Researcher: Which surface of the target, an M67 family metallopeptidase from the Terrabacteria group, does this 92-residue minibinder cover?

The target sequence is: MVELPRTLYEEIVGHAQAGWPDEVCGLIGGQSRPDRTYRIANTAETPQVRYLMDPAEQFAAMMDIEGRGWVLYGIYHSHPSTEAYPSATDRGLAFYPDAVYLICSLADREKPVLRAFMIIDDEVREQGLRITEADPGAPDSSKVRSTFP

The starting binder is: QEEKEKQIESFKKALRLIREYIERRRAKGGPINTKLVRNFLKYLVRTMSSHSREELREAFEEVIEDEEFQELFDEVVEEEEEYERRRRRRRR

Predicted structure:
């Protein structure tokens, strides 16, 4: 079970929406739970259907994660037009078996879908994903969330 | 031509960050997270499959002189060459 704070969920989905129709990607640092996202530039030749993290930005983020006493909790990317499931290419580039892979689908741009996976030697195992409310009683009570479909 | 050169420059930029990390850790006597560096290098090599291994090795040696990490890079390159050979053969 992955418990993802709503703020991080909104950062991931917001990144994916801002980058549409290209795939976006990033890293997630934390210890036992996710703590911070790191947006990484996608430098793929065909960014609508693939992602390739900018190497310098990726390593800089990894250094920041380590410097905070964190681990690489997760890796995320988006699918602008397909479902939230790892492609064969995604599985071939999954070098972090201890990290959670989060995929945000914008196949329906009005209904983002975020799913979580562990990927170990091409084997994909979906993880439960729960969006948690860190500070739900904010002063803007008019924006109260009732349910999350 | 220019696209490949930009990719090599991006690779070298990442390597310079790795060099800085290694130097900083060694100056303080702290441990280096070799597993993190190895996995990152494996990712880089696989994503730069359009470049020859000699091009990548030359760029690596230009930036990182640390013998331990030159050895690590050679291991990574060998693993990726074996991975590609096995992938071509496994589909029978």

Modeller: It covers a largely hydrophobic helix face and the loops beside it. All structures and binding outcomes here are computed, not measured. The binder's first two helices lie across target P55, F59, M62 and M63, with the acidic target E66 at one end. Its second helix also reaches the target loops around M53 and F95. Each mutant is made from, and compared with, the best design so far, which we call the reference.

Researcher: What does Y21K/K35I/F40Y do to the starting binder?

Modeller: The model makes it far less likely to bind, so the start remains the reference. Binder K21 forms a salt bridge with target E66 but lacks the tyrosine's contact with target F59. Binder Y40 gains a hydrogen bond to the target P55 backbone and loses target M62, while binder I35 has no lasting contact. Poorer hydrophobic coverage may outweigh the polar gains, though no single replacement can be blamed.

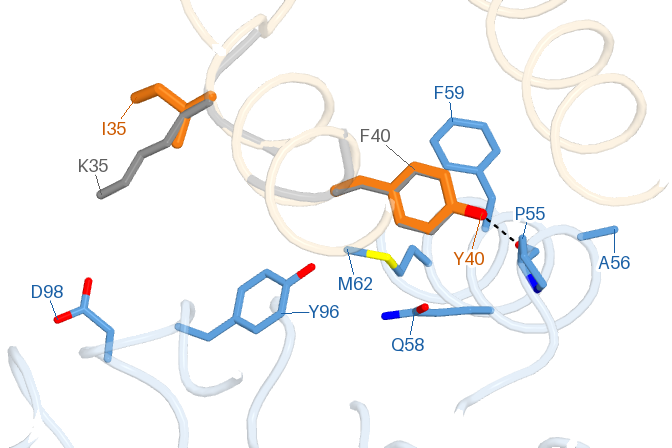
F40Y and K35I, with old side chains gray, new ones orange, and target residues, including P55, F59, M62 and D98, blue. Throughout, dashed lines are the polar contacts of just the one model drawn; the description keeps to bonds found in a majority of the models.

Researcher: What about I18V, in the first helix?

Modeller: This mutant is more likely to bind, by the model, and becomes the reference. Both side chains rest against target F59, so the contacts do not explain the gain. Valine, one carbon smaller, may fit more comfortably beside the ring.

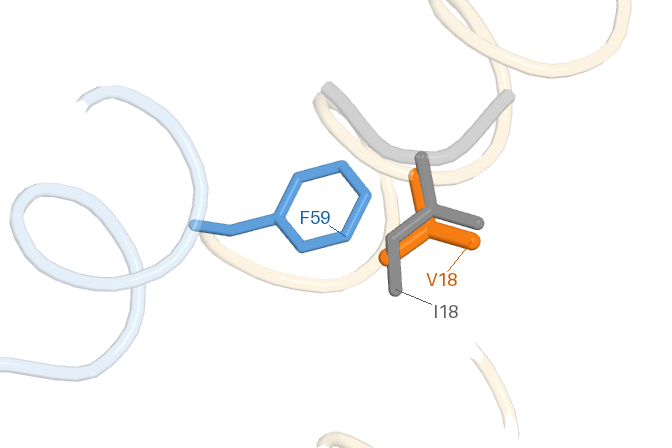
I18V beside target F59.

Researcher: And E80L, in the fourth helix?

Modeller: The predicted chance of binding is about the same, and the replacement is not kept. Leucine settles against target F95, which glutamate only grazed, but this added hydrophobic contact brings no evident benefit.

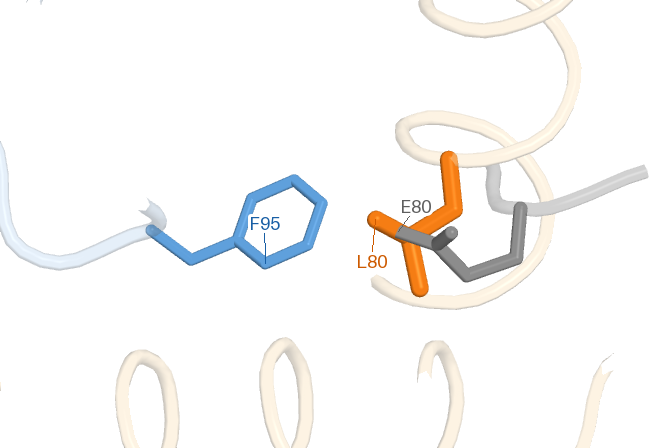
E80L beside target F95.

Researcher: How does L17M/R25K/N33A fare?

Modeller: It is about as likely to bind, by the model, so the reference stays. Binder M17 adds target A60 to the leucine's contacts, and binder K25 makes a salt bridge with target E66. Binder Y21, however, loses its hydrogen bond to that glutamate, perhaps offsetting the gains. Position 33, in a binder loop, stays at the margin.

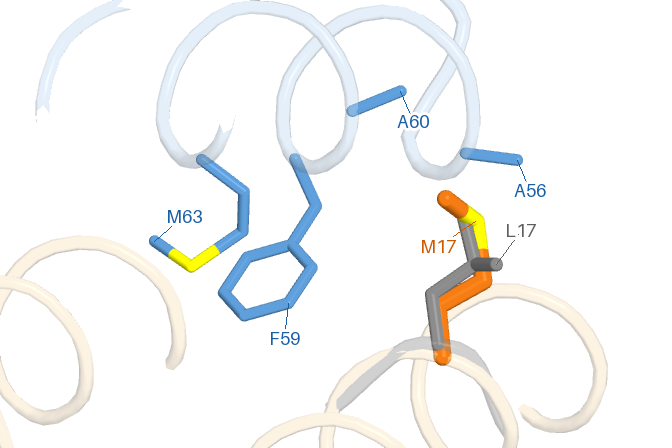
L17M with target A56, F59, A60 and M63.

Researcher: What happens with S10R/L36M/K42R?

Modeller: Binding becomes more likely in the model, and all three replacements carry forward. Binder R10 lies against target T43 and P55, where serine hardly reached the surface. Binder M36 keeps the leucine's contact with target M62 and extends to target F59 and E66, while binder position 42 stays on target F95. The longer, flexible side chains plausibly cover the surface better, but their contributions cannot be separated.

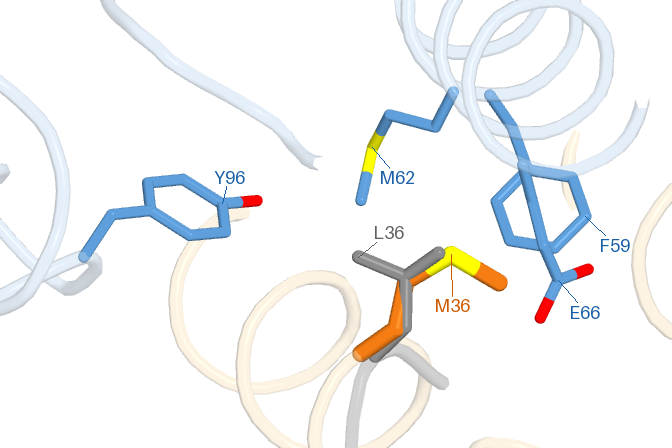
L36M with target F59, M62, E66 and Y96.

Researcher: What does K13A do?

Modeller: It leaves predicted binding essentially unchanged and is not adopted. Alanine gives up most of the lysine's contact with target A56, which suggests that this contact matters little.

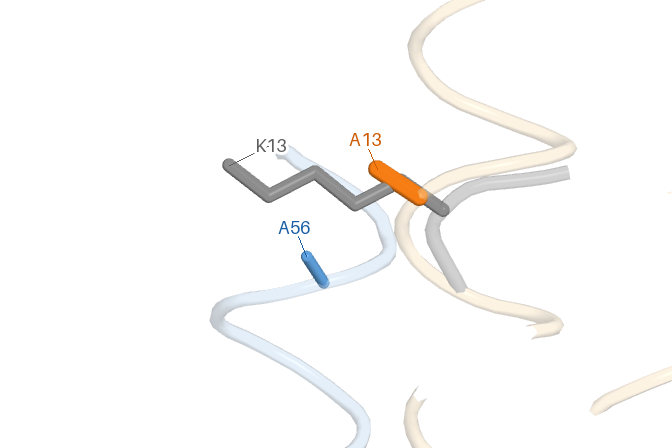
K13A beside target A56.

Researcher: And the charge reversal E3R?

Modeller: The model finds binding neither more nor less likely, so the binder keeps E3. Arginine turns a like-charge encounter with target E45 into a salt bridge. That looks attractive, but water may screen these charges enough to make the exchange unimportant.

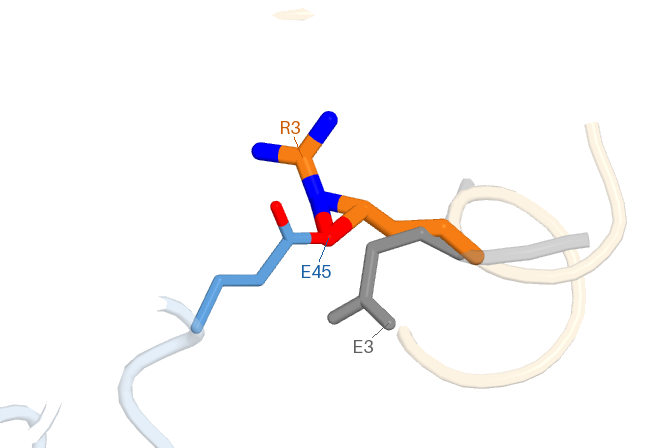
E3R beside target E45.

Researcher: What comes of A14G/R25K/L44Q?

Modeller: By the model it is more likely to bind, making it the new reference. Binder Q44 stays against target P55, as leucine did, and adds hydrogen bonds to target Q58 and the target M53 backbone. An amide can both donate and accept such bonds, which may suit this spot. Binder K25 gains a salt bridge with target E66, while binder G14 largely withdraws from target P55 and A56. The credit belongs to the set, especially as R25K was also part of a neutral mutant.

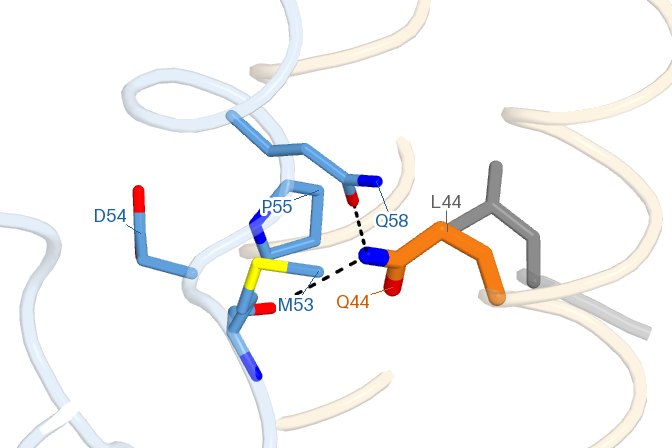
L44Q with target M53, D54, P55 and Q58.

Researcher: How about F11M/Y21F/R42M?

Modeller: The modelled likelihood of binding holds steady, and so does the reference. Binder F21 retains the tyrosine's contacts with target F59, M63 and E66, minus the hydrogen bond, suggesting that the ring matters more than the hydroxyl. Binder M42 still meets target F95, and binder position 11 remains peripheral. Binder Q44 and R46 lose their bonds to the backbone of target M53 and G92, though the arginine finds the target A94 backbone instead.

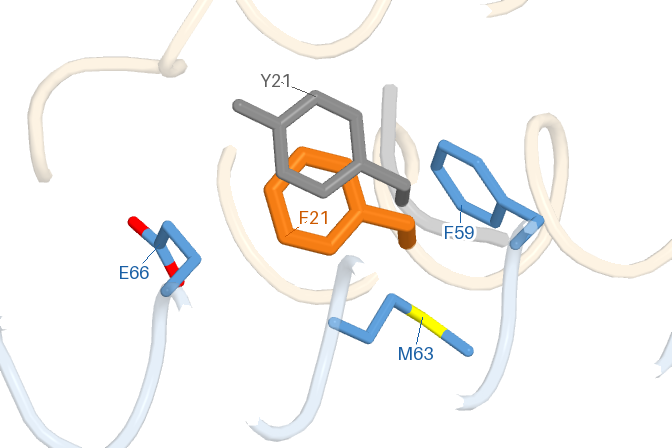
Y21F with target F59, M63 and E66.

Researcher: What is the outcome for R10F/V18M/N39Y?

Modeller: It is less likely to bind, by the model, and is set aside. Binder N39 touched only target Y96, whereas tyrosine also reaches target M62, L72 and I75. Binder positions 10 and 18 keep their partners, but binder V37 leaves target F59 and binder Q44 loses its backbone bond. The added bulk may shift neighbouring side chains, so wider contact need not mean a better fit.

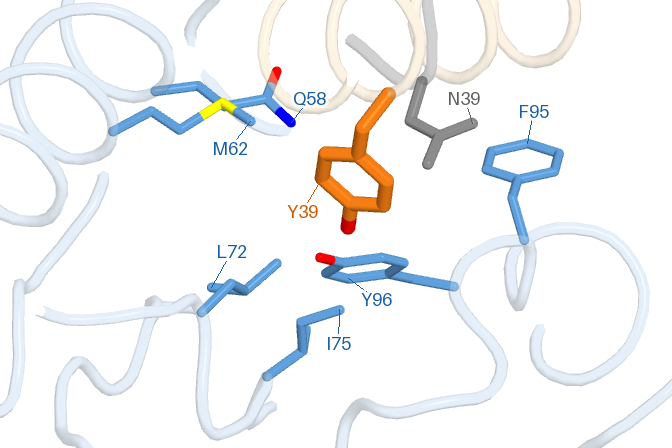
N39Y with target M62, L72, I75 and Y96.

Researcher: And E3D/K25E/Y43L?

Modeller: The predicted chance of binding falls, so the reference stands. Binder E25 loses the salt bridge with target E66, whose charge it now shares. Binder L43 touches target F95 but has no hydroxyl to bond to the target M53 backbone as tyrosine did, and binder Q44 and R46 lose their backbone bonds too. Binder D3 still faces the like charge of target E45. The lost polar links are a plausible cause.

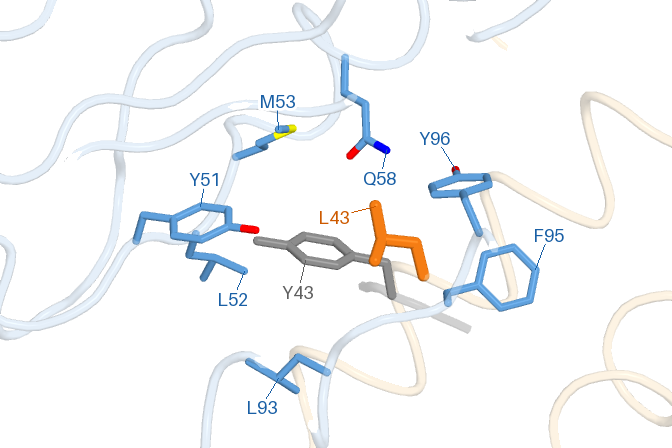
Y43L with target M53, Q58, L93 and F95.

Researcher: What does K13A do on the present reference?

Modeller: Again the model sees no real difference in the chance of binding, and the binder keeps K13. The contact with target A56 fades as before, so it appears dispensable in both backgrounds.

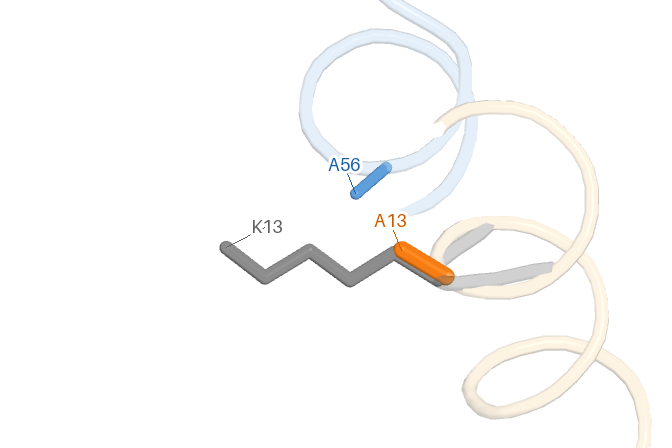
K13A next to target A56.

Researcher: How does V18K/M36A/R42L fare?

Modeller: This mutant is far less likely to bind, by the model, and is dropped. No reliable bound arrangement emerges, so its contacts cannot be described. In the reference, binder V18 and M36 both touch target F59, and binder R42 touches target F95. Putting a charge beside target F59 while removing most of the methionine could disrupt the hydrophobic centre.

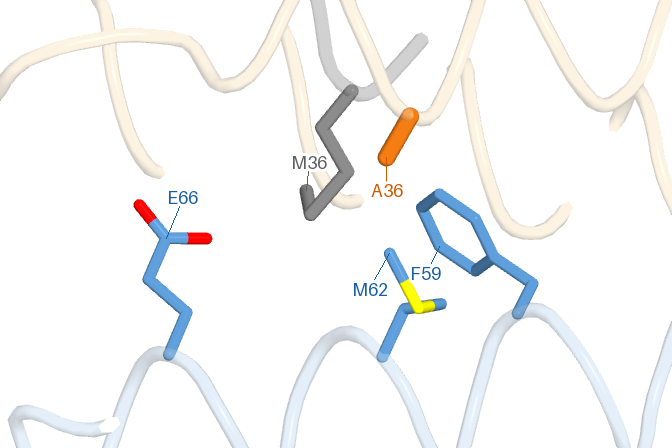
M36A with target F59, M62 and E66.

Researcher: What about Y21F/N33Q/Q44E?

Modeller: The model rates binding as much less likely, leaving the reference in place. Binder E44 loses the glutamine's hydrogen bonds and only skims target P55 and Q58. Binder F21 and Q33 both lose touch with target E66. Since Y21F was tolerated in another combination, Q44E is a reasonable suspect: charged glutamate cannot donate a hydrogen bond and is costly to bury. Its effect is not isolated, however.

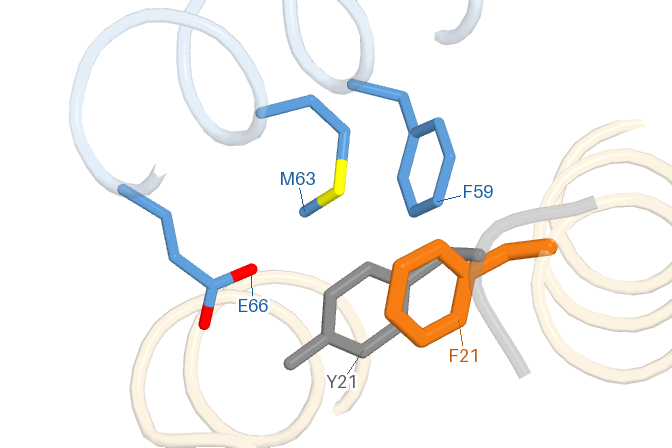
Y21F beside target F59, M63 and E66.

Researcher: And V18S/Y21F/N39A?

Modeller: Binding is predicted to be less likely, and none of these is kept. Binder S18 still meets target F59, but binder M36 and V37 no longer do. Binder F21 loses target E66, while binder A39 touches target F95 as well as Y96. A thinner, more polar cover over target F59 may explain the decline.

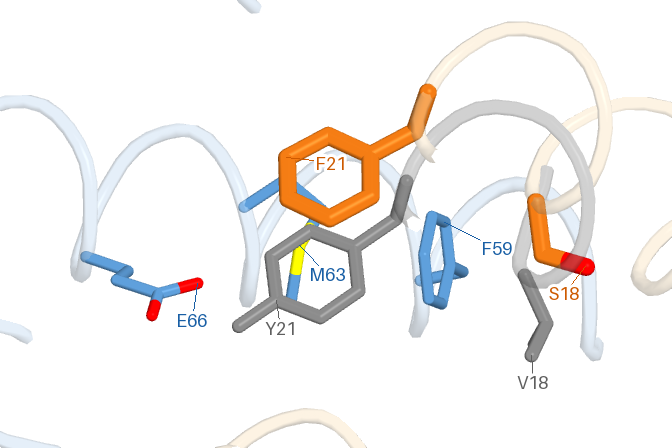
Y21F and V18S with target F59, M63 and E66.

Researcher: What happens with R10N/L17W/K25R?

Modeller: It comes out less likely to bind in the model, so the reference is retained. Binder N10 loses target T43, and binder R25 lacks the lysine's salt bridge with target E66 despite having the same charge. Binder W17 meets the same residues as leucine, so its bulk adds no partners. Any of the three could contribute.

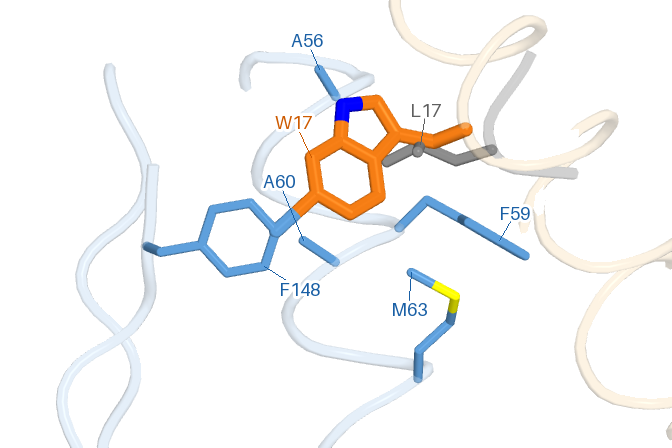
L17W with target A56, F59, A60, M63 and F148.

Researcher: How about E3P/L17Q/V18S?

Modeller: By the model, this set makes binding less likely, and it is not carried forward. Binder Q17 gains a hydrogen bond to the target A60 backbone but loses target M63. Binder S18 stays on target F59, and binder P3 on target E45. Polar side chains probably suit this hydrophobic face poorly, and proline may also disturb the binder's helix.

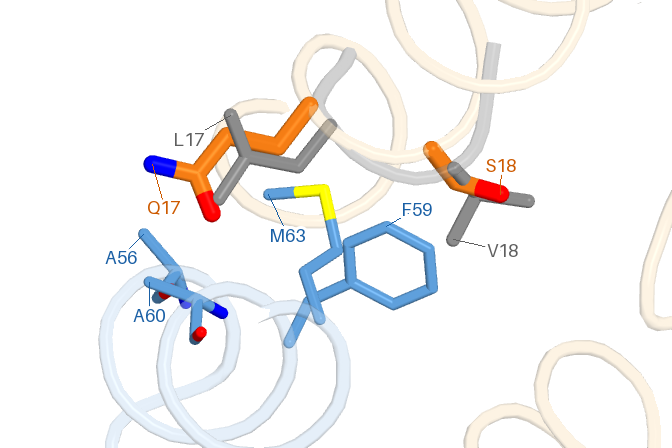
L17Q and V18S with target A56, F59, A60 and M63.

Researcher: What does E5R do?

Modeller: The mutant is about as likely to bind as the reference, by the model, and does not replace it. Neither side chain makes lasting contact with the target, which fits the lack of effect.

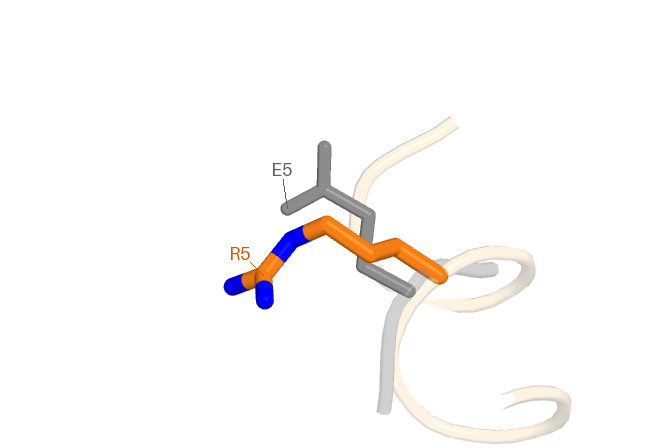
E5R, with no target residue near enough to be drawn.

Researcher: Which design is best overall?

Modeller: The one combining I18V, S10R/L36M/K42R and A14G/R25K/L44Q. By the model it is far more likely to bind than the start, and its interface is predicted with confidence.

Its sequence is: QEEKEKQIERFKKGLRLVREYIERKRAKGGPINTKMVRNFLRYQVRTMSSHSREELREAFEEVIEDEEFQELFDEVVEEEEEYERRRRRRRR

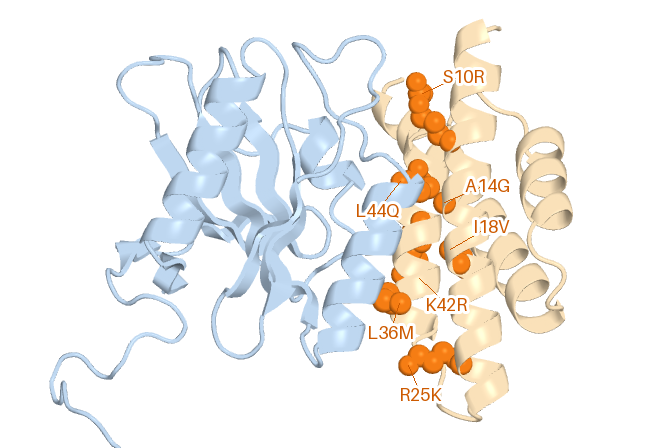
The whole final complex, with the target pale blue, the binder pale orange, and side chains that differ from the start as orange spheres.

Researcher: What does this target want from a binder?

Modeller: The predictions favor a closely fitted hydrophobic cover over the target helix from P55 to M63. The binder supplies it with aliphatic L17, small V18 and V37, flexible M36, and aromatic rings at 21 and 40. Only the preference for valine over isoleucine at 18 is isolated; the other gains and losses come from combined replacements.

Around that centre, they favor specific polar partners: binder Y43 and Q44 bonding to the target M53 backbone, binder R46 to the target G92 backbone, and binder K25 pairing with target E66. A long side chain at binder position 10 reaches target T43, whereas single replacements at binder positions 3, 5, 13 and 80 make little predicted difference.

On the binder, the predictions argue against polar or charged residues at 17 and 18, acids at 25 and 44, a short side chain at 36, added bulk at 39, and losing the ring at 21 or 43.